Researcher: The target is a DUF4430 domain-containing protein from a Hadesarchaea archaeon: MIVAIAAAAAYQLGYTFGATEQIAGSVSICIIDIGTEENTVLKDENVKISEKTSVFKMLQRIADVEYQEYPGVGVYVTSIDNKAATESKWWIYQVNGVYPNVAADKYIVTDGDNIVWKYTSEWPTF

The starting antibody Fv, numbered sequentially along each chain, is: VH: QVQLVQSGAEVKKPGSSVKVSCKASGYNFAKYYLNWVRQAPGQGLEWMGRVLLYYGITDYAEKFKKRVTITADKSTSTAYMELSSLRSEDTAVYYCARLFDVKTGKGYWGQGTLVTVSS VL: EIVLTQSPDFQSVTPKEKVTITCSANSAVDEMYWYQQKPDQSPKLWVHGTSNLASGVPSRFSGSGSGTDFTLTINSLEAEDAATYYCHHSRIPTATFGGGTKVEIK

Predicted starting complex, target first:
Amino acid sequence: MIVAIAAAAAYQLGYTFGATEQIAGSVSICIIDIGTEENTVLKDENVKISEKTSVFKMLQRIADVEYQEYPGVGVYVTSIDNKAATESKWWIYQVNGVYPNVAADKYIVTDGDNIVWKYTSEWPTF
Amino acid sequence: QVQLVQSGAEVKKPGSSVKVSCKASGYNFAKYYLNWVRQAPGQGLEWMGRVLLYYGITDYAEKFKKRVTITADKSTSTAYMELSSLRSEDTAVYYCARLFDVKTGKGYWGQGTLVTVSS
Amino acid sequence: EIVLTQSPDFQSVTPKEKVTITCSANSAVDEMYWYQQKPDQSPKLWVHGTSNLASGVPSRFSGSGSGTDFTLTINSLEAEDAATYYCHHSRIPTATFGGGTKVEIK
Repeated sequence: MIVAIAAAAAYQLGYTFGATEQIAGSVSICIIDIGTEENTVLKDENVKISEKTSVFKMLQRIADVEYQEYPGVGVYVTSIDNKAATESKWWIYQVNGVYPNVAADKYIVTDGDNIVWKYTSEWPTF
Repeated sequence: QVQLVQSGAEVKKPGSSVKVSCKASGYNFAKYYLNWVRQAPGQGLEWMGRVLLYYGITDYAEKFKKRVTITADKSTSTAYMELSSLRSEDTAVYYCARLFDVKTGKGYWGQGTLVTVSS
Repeated sequence: EIVLTQSPDFQSVTPKEKVTITCSANSAVDEMYWYQQKPDQSPKLWVHGTSNLASGVPSRFSGSGSGTDFTLTINSLEAEDAATYYCHHSRIPTATFGGGTKVEIK
């Protein structure tokens, strides 16, 4: 009962006033190649956010990204820095330790998000 | 263990369509790509497309993109490949396949379905 | 789209001799797969990840290569190795096979 009021107030303050204000914050983005014996960190960056943006847009700011649009699904990332997705190894992303159920272009980041892109041969437990 | 069992041979007229089925067992059907590959008599393997049901992803080879529809039914663990506007050069054996399973180091192929297109 | 060109189209080889099959891609790829197919049978995975033999594949087979050029080798041909061999590469959203190399016993 009481919790919903705080969420509504935060939303109204952010967007009612927001034509002149920008979202301030930062996210961490880690890009990892998952190997059979060891993982390799390819990039690890903190990136400032100044406006509403997606996981996909944030990735594009720090890497050379190729992608395929699938109708009804969204953007599927097919290459990061010339490391291409195949049927045997592909790109997935995680936010704050959780695998989202939406495409990267549909996930809107918030301040303090920890984003991890994994080049992997294993789907997470679906 | 993993099995892919396809529908039987078909004889079709030019201009018609064919729908080949592939029933999977022994694994979680929705979580892995299922590919369609054809082979005309005396010719090589030709990749047509694939489906990953869990994300609703379907990929098509450019050559077949306008004539092929690949679908899957999770409840029956069955994939379908429908090829329309058939021509005589579509006479081939059509395979469904999991081309590579990283856990077992194996590939899994259906037995093949002969589709003959003749007037 | 990746195009794979295999060479030779066929070869007839004396038993116990070495067989070399090449697969060239029109742009660099990170790994190559190989399939064996005998007449009237479905193809079988033979090599994955460029150099890893599939389950049950004899050690006389080896795969190698990088970039655009990949090789399947049979160090000492046995009668049961007579088959057609296909290279394969998969990239999202497409995949492809080479044209095949038929190997016969002379």

Modeller: All the structures and binding outcomes we discuss are computed, and none is measured.

Researcher: Does heavy-chain D59L compromise binding relative to the starting design?

Modeller: Yes, severely, according to the prediction. Asp59 lies against target Tyr70 and hydrogen-bonds to it, while the leucine candidate has no reliable bound structure. Leucine's side chain cannot make that bond, which may explain the loss. The starting design remains the running best.

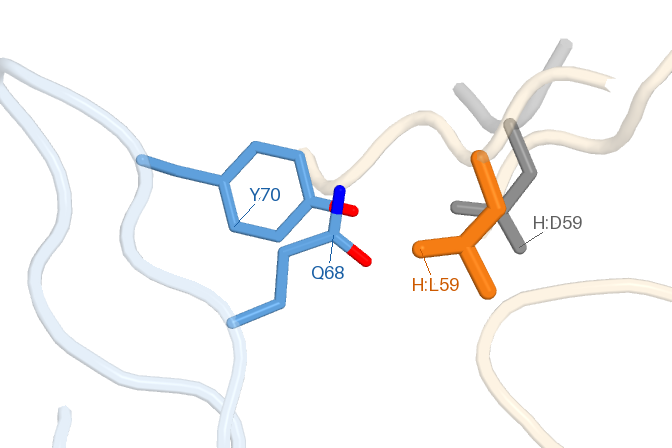
Heavy-chain D59L near target Gln68 and Tyr70, with the old side chain gray, the new one orange and target residues blue. Each close-up shows one of several predicted models, with close polar atoms joined by dashes; the discussion ignores those that don't recur across predictions.

Researcher: If we swap in light-chain R91E, does the binder hold onto the target any differently?

Modeller: Yes, its predicted hold is far weaker, so Arg91 stays. The arginine rests against target Ala84, and with glutamate the antibody cannot be placed confidently. The swap reverses a charge, but a contact with neutral alanine doesn't explain so large a drop.

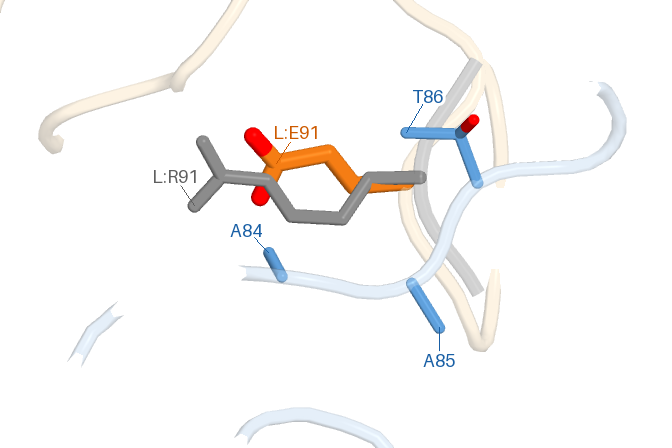
Light-chain R91E beside target Ala84, Ala85 and Thr86.

Researcher: Describe the change in predicted affinity resulting from heavy-chain I57K/K103Y.

Modeller: Predicted affinity falls sharply, and neither swap is kept. Ile57 sits against target Tyr70 and Tyr76, while Lys103 only grazes target Glu122. No dependable complex emerges afterward. A charge may be unwelcome against those aromatic rings, though either swap could be responsible.

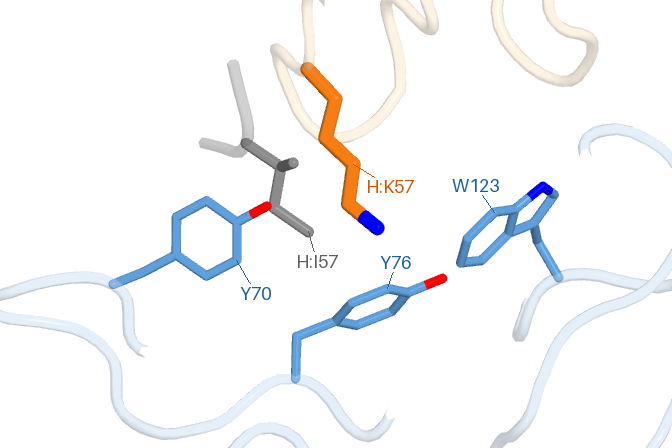
Heavy-chain I57K with target Tyr70, Tyr76 and Trp123.

Researcher: How would binding shift if the binder took on heavy-chain Y54W/Y55E?

Modeller: It is predicted to weaken greatly, so both tyrosines stay. Tyr54 meets target Phe126 and Tyr55 meets target Trp123, but the candidate's placement is uncertain. Tryptophan's bulk or glutamate's charge could disrupt these aromatic pairings.

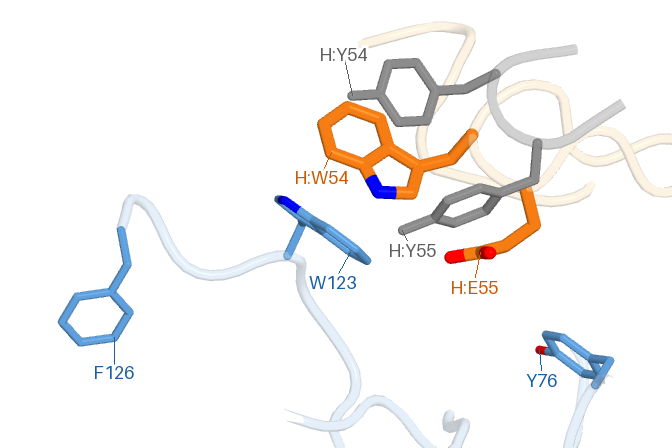
Heavy-chain Y54W/Y55E with target Tyr76, Trp123 and Phe126.

Researcher: Does heavy-chain K31S/Y33F compromise binding relative to the running best?

Modeller: No, it's a large predicted improvement and becomes the running best. Lys31 only brushes target Trp123 and Phe126, whereas Ser31 settles against Trp123 and hydrogen-bonds to it through its own backbone. Position 33 skims target Tyr76 with or without its hydroxyl.

Nearby, heavy-chain Tyr32 gains contact with target Trp90, and heavy-chain Tyr54 reaches target Asn101 and bonds to the Pro100 backbone. Light-chain Tyr33 loses a hydrogen bond to target Ser88, and light-chain Arg91 leaves target Ala84. A smaller residue at 31 may let the loop seat closer, but neither swap can be credited alone.

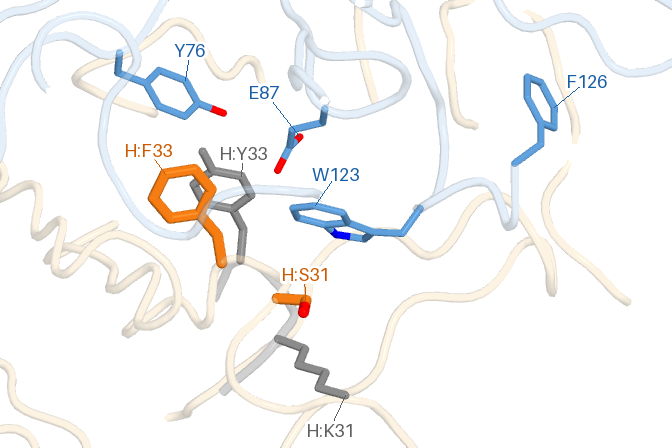
Heavy-chain K31S/Y33F with target Tyr76, Glu87, Trp123 and Phe126.

Researcher: With heavy-chain F100K and light-chain E31L, does the binder hold on any differently?

Modeller: Yes, it is predicted to lose much of its hold, and both swaps are dropped. Lys100 touches target Ser88, as Phe100 does. Light-chain Glu31, however, hydrogen-bonds to target Thr86 and Ser88, and leucine makes no lasting contact. Losing those bonds, the aromatic ring or both could account for it.

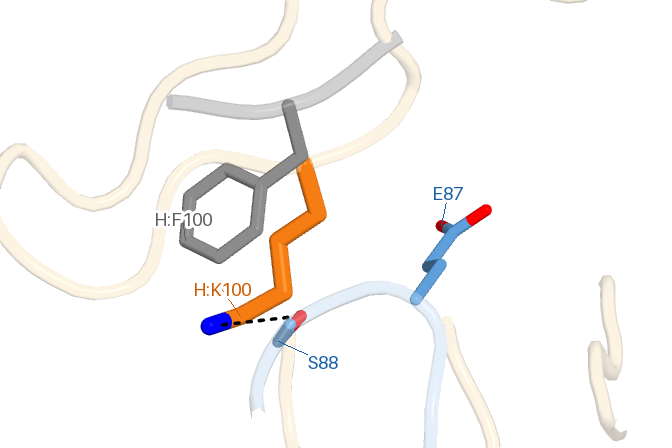
Heavy-chain F100K beside target Glu87 and Ser88.

Researcher: Describe what heavy-chain Y55R does to predicted affinity.

Modeller: Predicted affinity falls, so the running best stands. Tyr55 now nestles against target Tyr76, Asn101 and Val102. Arginine trades that for a hydrogen bond to the backbone of target Val75, and heavy-chain Tyr32 loses target Trp90. The new bond apparently cannot replace the ring's broad contact.

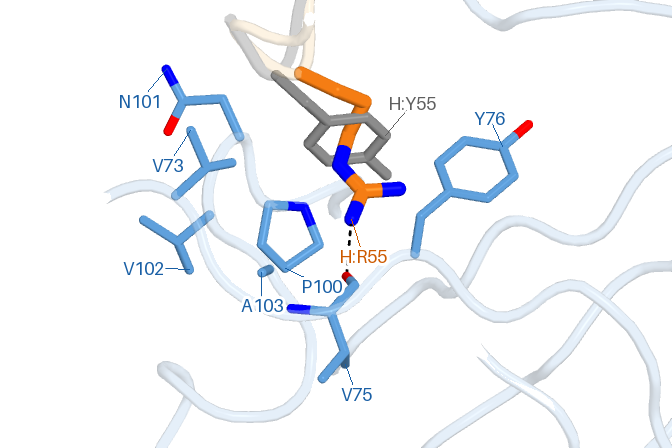
Heavy-chain Y55R among target Val75, Tyr76, Asn101 and Val102.

Researcher: How would binding shift with heavy-chain Y55K?

Modeller: It would be expected to weaken, and tyrosine stays. Lysine leaves the tyrosine's patch for target Trp123. Some contacts form elsewhere, but neighbouring heavy-chain Tyr54 loses target Asn101 and its bond to the Pro100 backbone. This suggests a flexible, charged side chain anchors the loop less well than a ring.

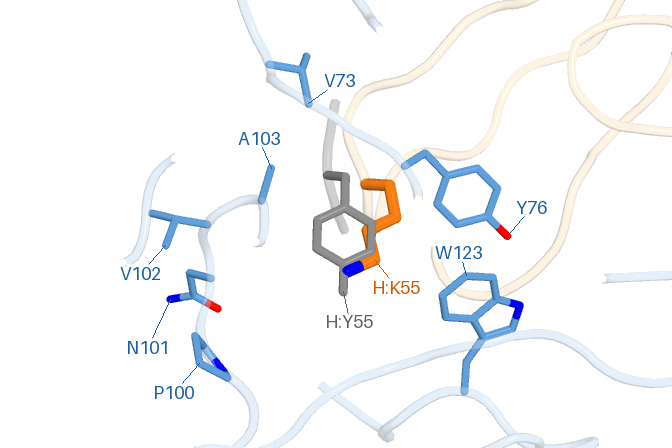
Heavy-chain Y55K among target Tyr76, Pro100, Asn101, Val102 and Trp123.

Researcher: Does heavy-chain Y55L with light-chain D30A compromise binding?

Modeller: Yes, modelled binding is weaker, so neither carries forward. Leu55 keeps target Tyr76 and adds Trp123, but gives up Asn101 and Val102. Light-chain Asp30 grazes target Ala84 and Thr86, and alanine grazes only Thr86. Hydrophobicity alone may be insufficient at 55, although the second swap clouds that reading.

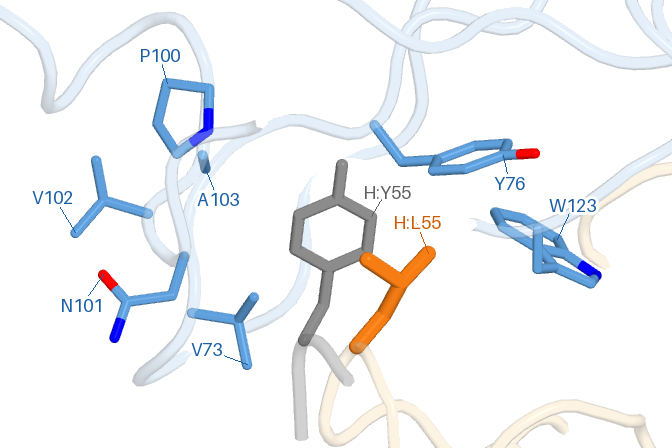
Heavy-chain Y55L among target Tyr76, Asn101, Val102 and Trp123.

Researcher: If we swap in heavy-chain S31N, does the hold change?

Modeller: Yes, it is predicted to hold better, making this the running best. Asn31 still lies against target Trp123, but its backbone hydrogen bond moves from Trp123 to the backbone of target Thr125. Heavy-chain Phe100 also gains contact with target Glu87. Since the new bond joins two backbones, asparagine may help indirectly, by adjusting how the loop sits.

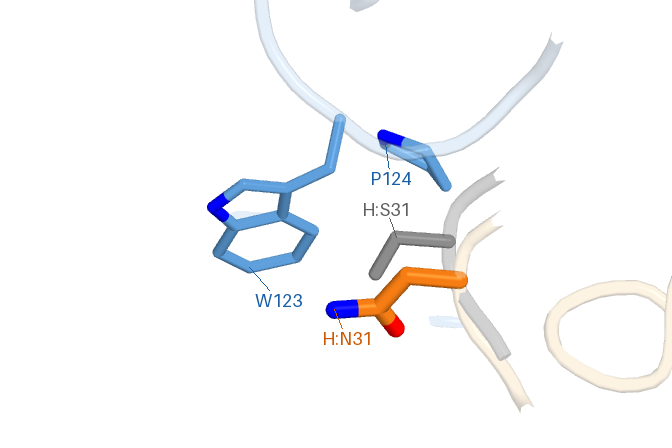
Heavy-chain S31N beside target Trp123 and Pro124.

Researcher: Describe the change in predicted affinity from light-chain D30E.

Modeller: Predicted affinity falls, so Asp30 stays. Glutamate carries the same charge one carbon farther out, turning glancing contacts with target Ala84 and Thr86 into closer ones. That added contact doesn't explain the decline.

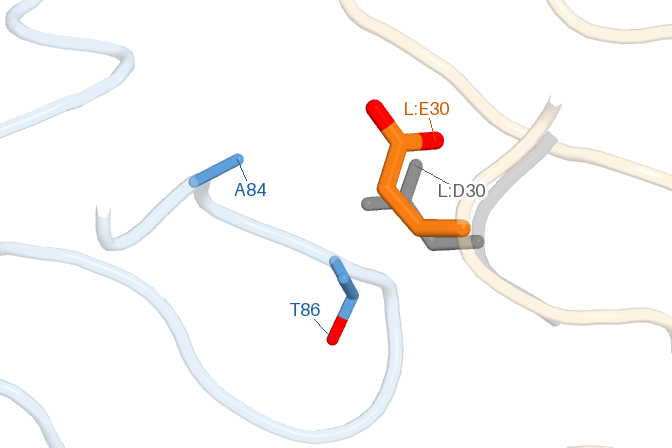
Light-chain D30E beside target Ala84 and Thr86.

Researcher: How would binding shift with heavy-chain N31T and light-chain D30T?

Modeller: It is predicted to weaken greatly, and both are discarded. Heavy-chain Thr31 stays against target Trp123, with its backbone bond returning there from target Thr125. Light-chain Thr30 brushes target Thr86 but no longer Ala84. Threonine's branching might strain either loop, but these modest contact changes leave the size of the loss unexplained.

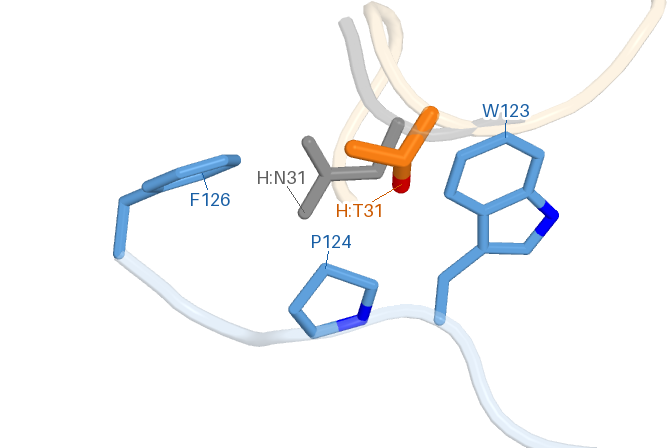
Heavy-chain N31T with target Trp123, Pro124 and Phe126.

Researcher: Does heavy-chain I57M with light-chain H89R compromise binding?

Modeller: Yes, the predicted loss is large, so the running best stands. Met57 keeps isoleucine's contacts with target Tyr70 and Tyr76, and neither residue at light-chain 89 steadily engages the target. Yet the antibody shifts position. Heavy-chain Arg50 gains a salt bridge to target Glu87, while heavy-chain Tyr54 moves to target Phe126, losing Asn101 and its bonds to the Tyr99 and Pro100 backbones. That displacement may be the cost, and either swap could cause it.

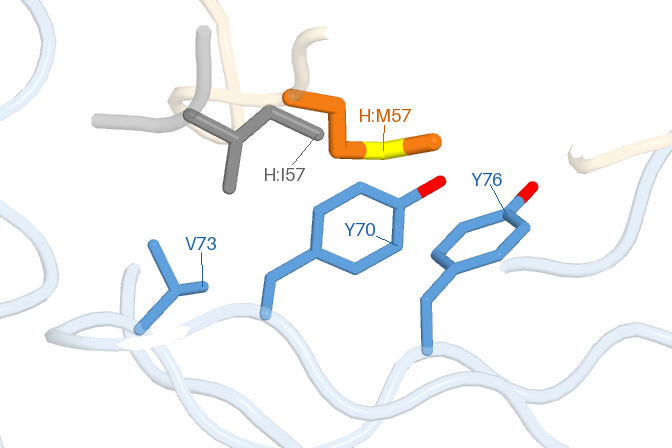
Heavy-chain I57M with target Tyr70, Val73 and Tyr76.

Researcher: If we swap in heavy-chain L53A/L99F, does the binder hold on any differently?

Modeller: Yes, its predicted hold improves, and both swaps are kept. Neither leucine has a persistent target contact, nor does Ala53. Phe99 reaches target Glu87 as heavy-chain Phe100 lets go of it, and heavy-chain Leu52 gains target Tyr76. The ring may fill space beside the glutamate, or alanine may let its neighbour settle; their effects can't be separated.

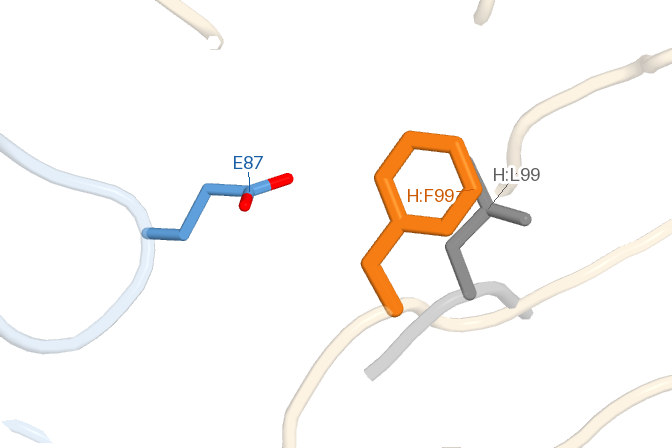
Heavy-chain L99F beside target Glu87.

Researcher: Which design is best overall?

Modeller: The one carrying heavy-chain K31N/Y33F/L53A/L99F and the original light chain, predicted to bind far better than the start: VH: QVQLVQSGAEVKKPGSSVKVSCKASGYNFANYFLNWVRQAPGQGLEWMGRVLAYYGITDYAEKFKKRVTITADKSTSTAYMELSSLRSEDTAVYYCARFFDVKTGKGYWGQGTLVTVSS VL: EIVLTQSPDFQSVTPKEKVTITCSANSAVDEMYWYQQKPDQSPKLWVHGTSNLASGVPSRFSGSGSGTDFTLTINSLEAEDAATYYCHHSRIPTATFGGGTKVEIK

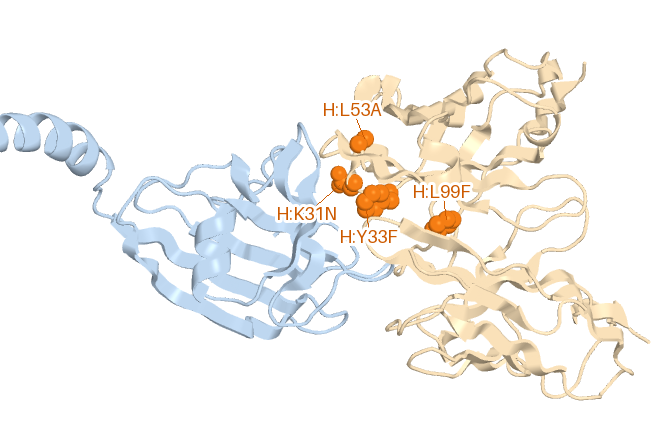
The whole final complex, with the target pale blue, the binder pale orange and side chains that differ from the start as orange spheres.

Researcher: What does this target want from a binder?

Modeller: The predictions favor aromatic and hydrophobic contact supported by hydrogen bonds. On the heavy chain, that means Tyr54 bonding to the backbone of target Tyr99 and Pro100, Tyr55 covering target Tyr76, Asn101 and Val102, Ile57 against target Tyr70, Val73 and Tyr76, and Asp59 bonding to target Tyr70.

They also favor a compact polar residue at heavy-chain 31, preferably asparagine, whose backbone bonds to target Trp123 in the final model. Heavy-chain Phe99 and Phe100 cover target Glu87 and Ser88, and heavy-chain Lys103 forms a salt bridge with target Glu122. Light-chain Glu31 meets target Thr86, and light-chain Ile92, never varied, lies against target Gln68, Tyr76 and Thr78.

The predictions argue against leucine at heavy-chain 59, positive charge in place of the ring at heavy-chain 55, and glutamate at light-chain 30 or 91. The other unfavorable swaps come in pairs, so they are less certain warnings.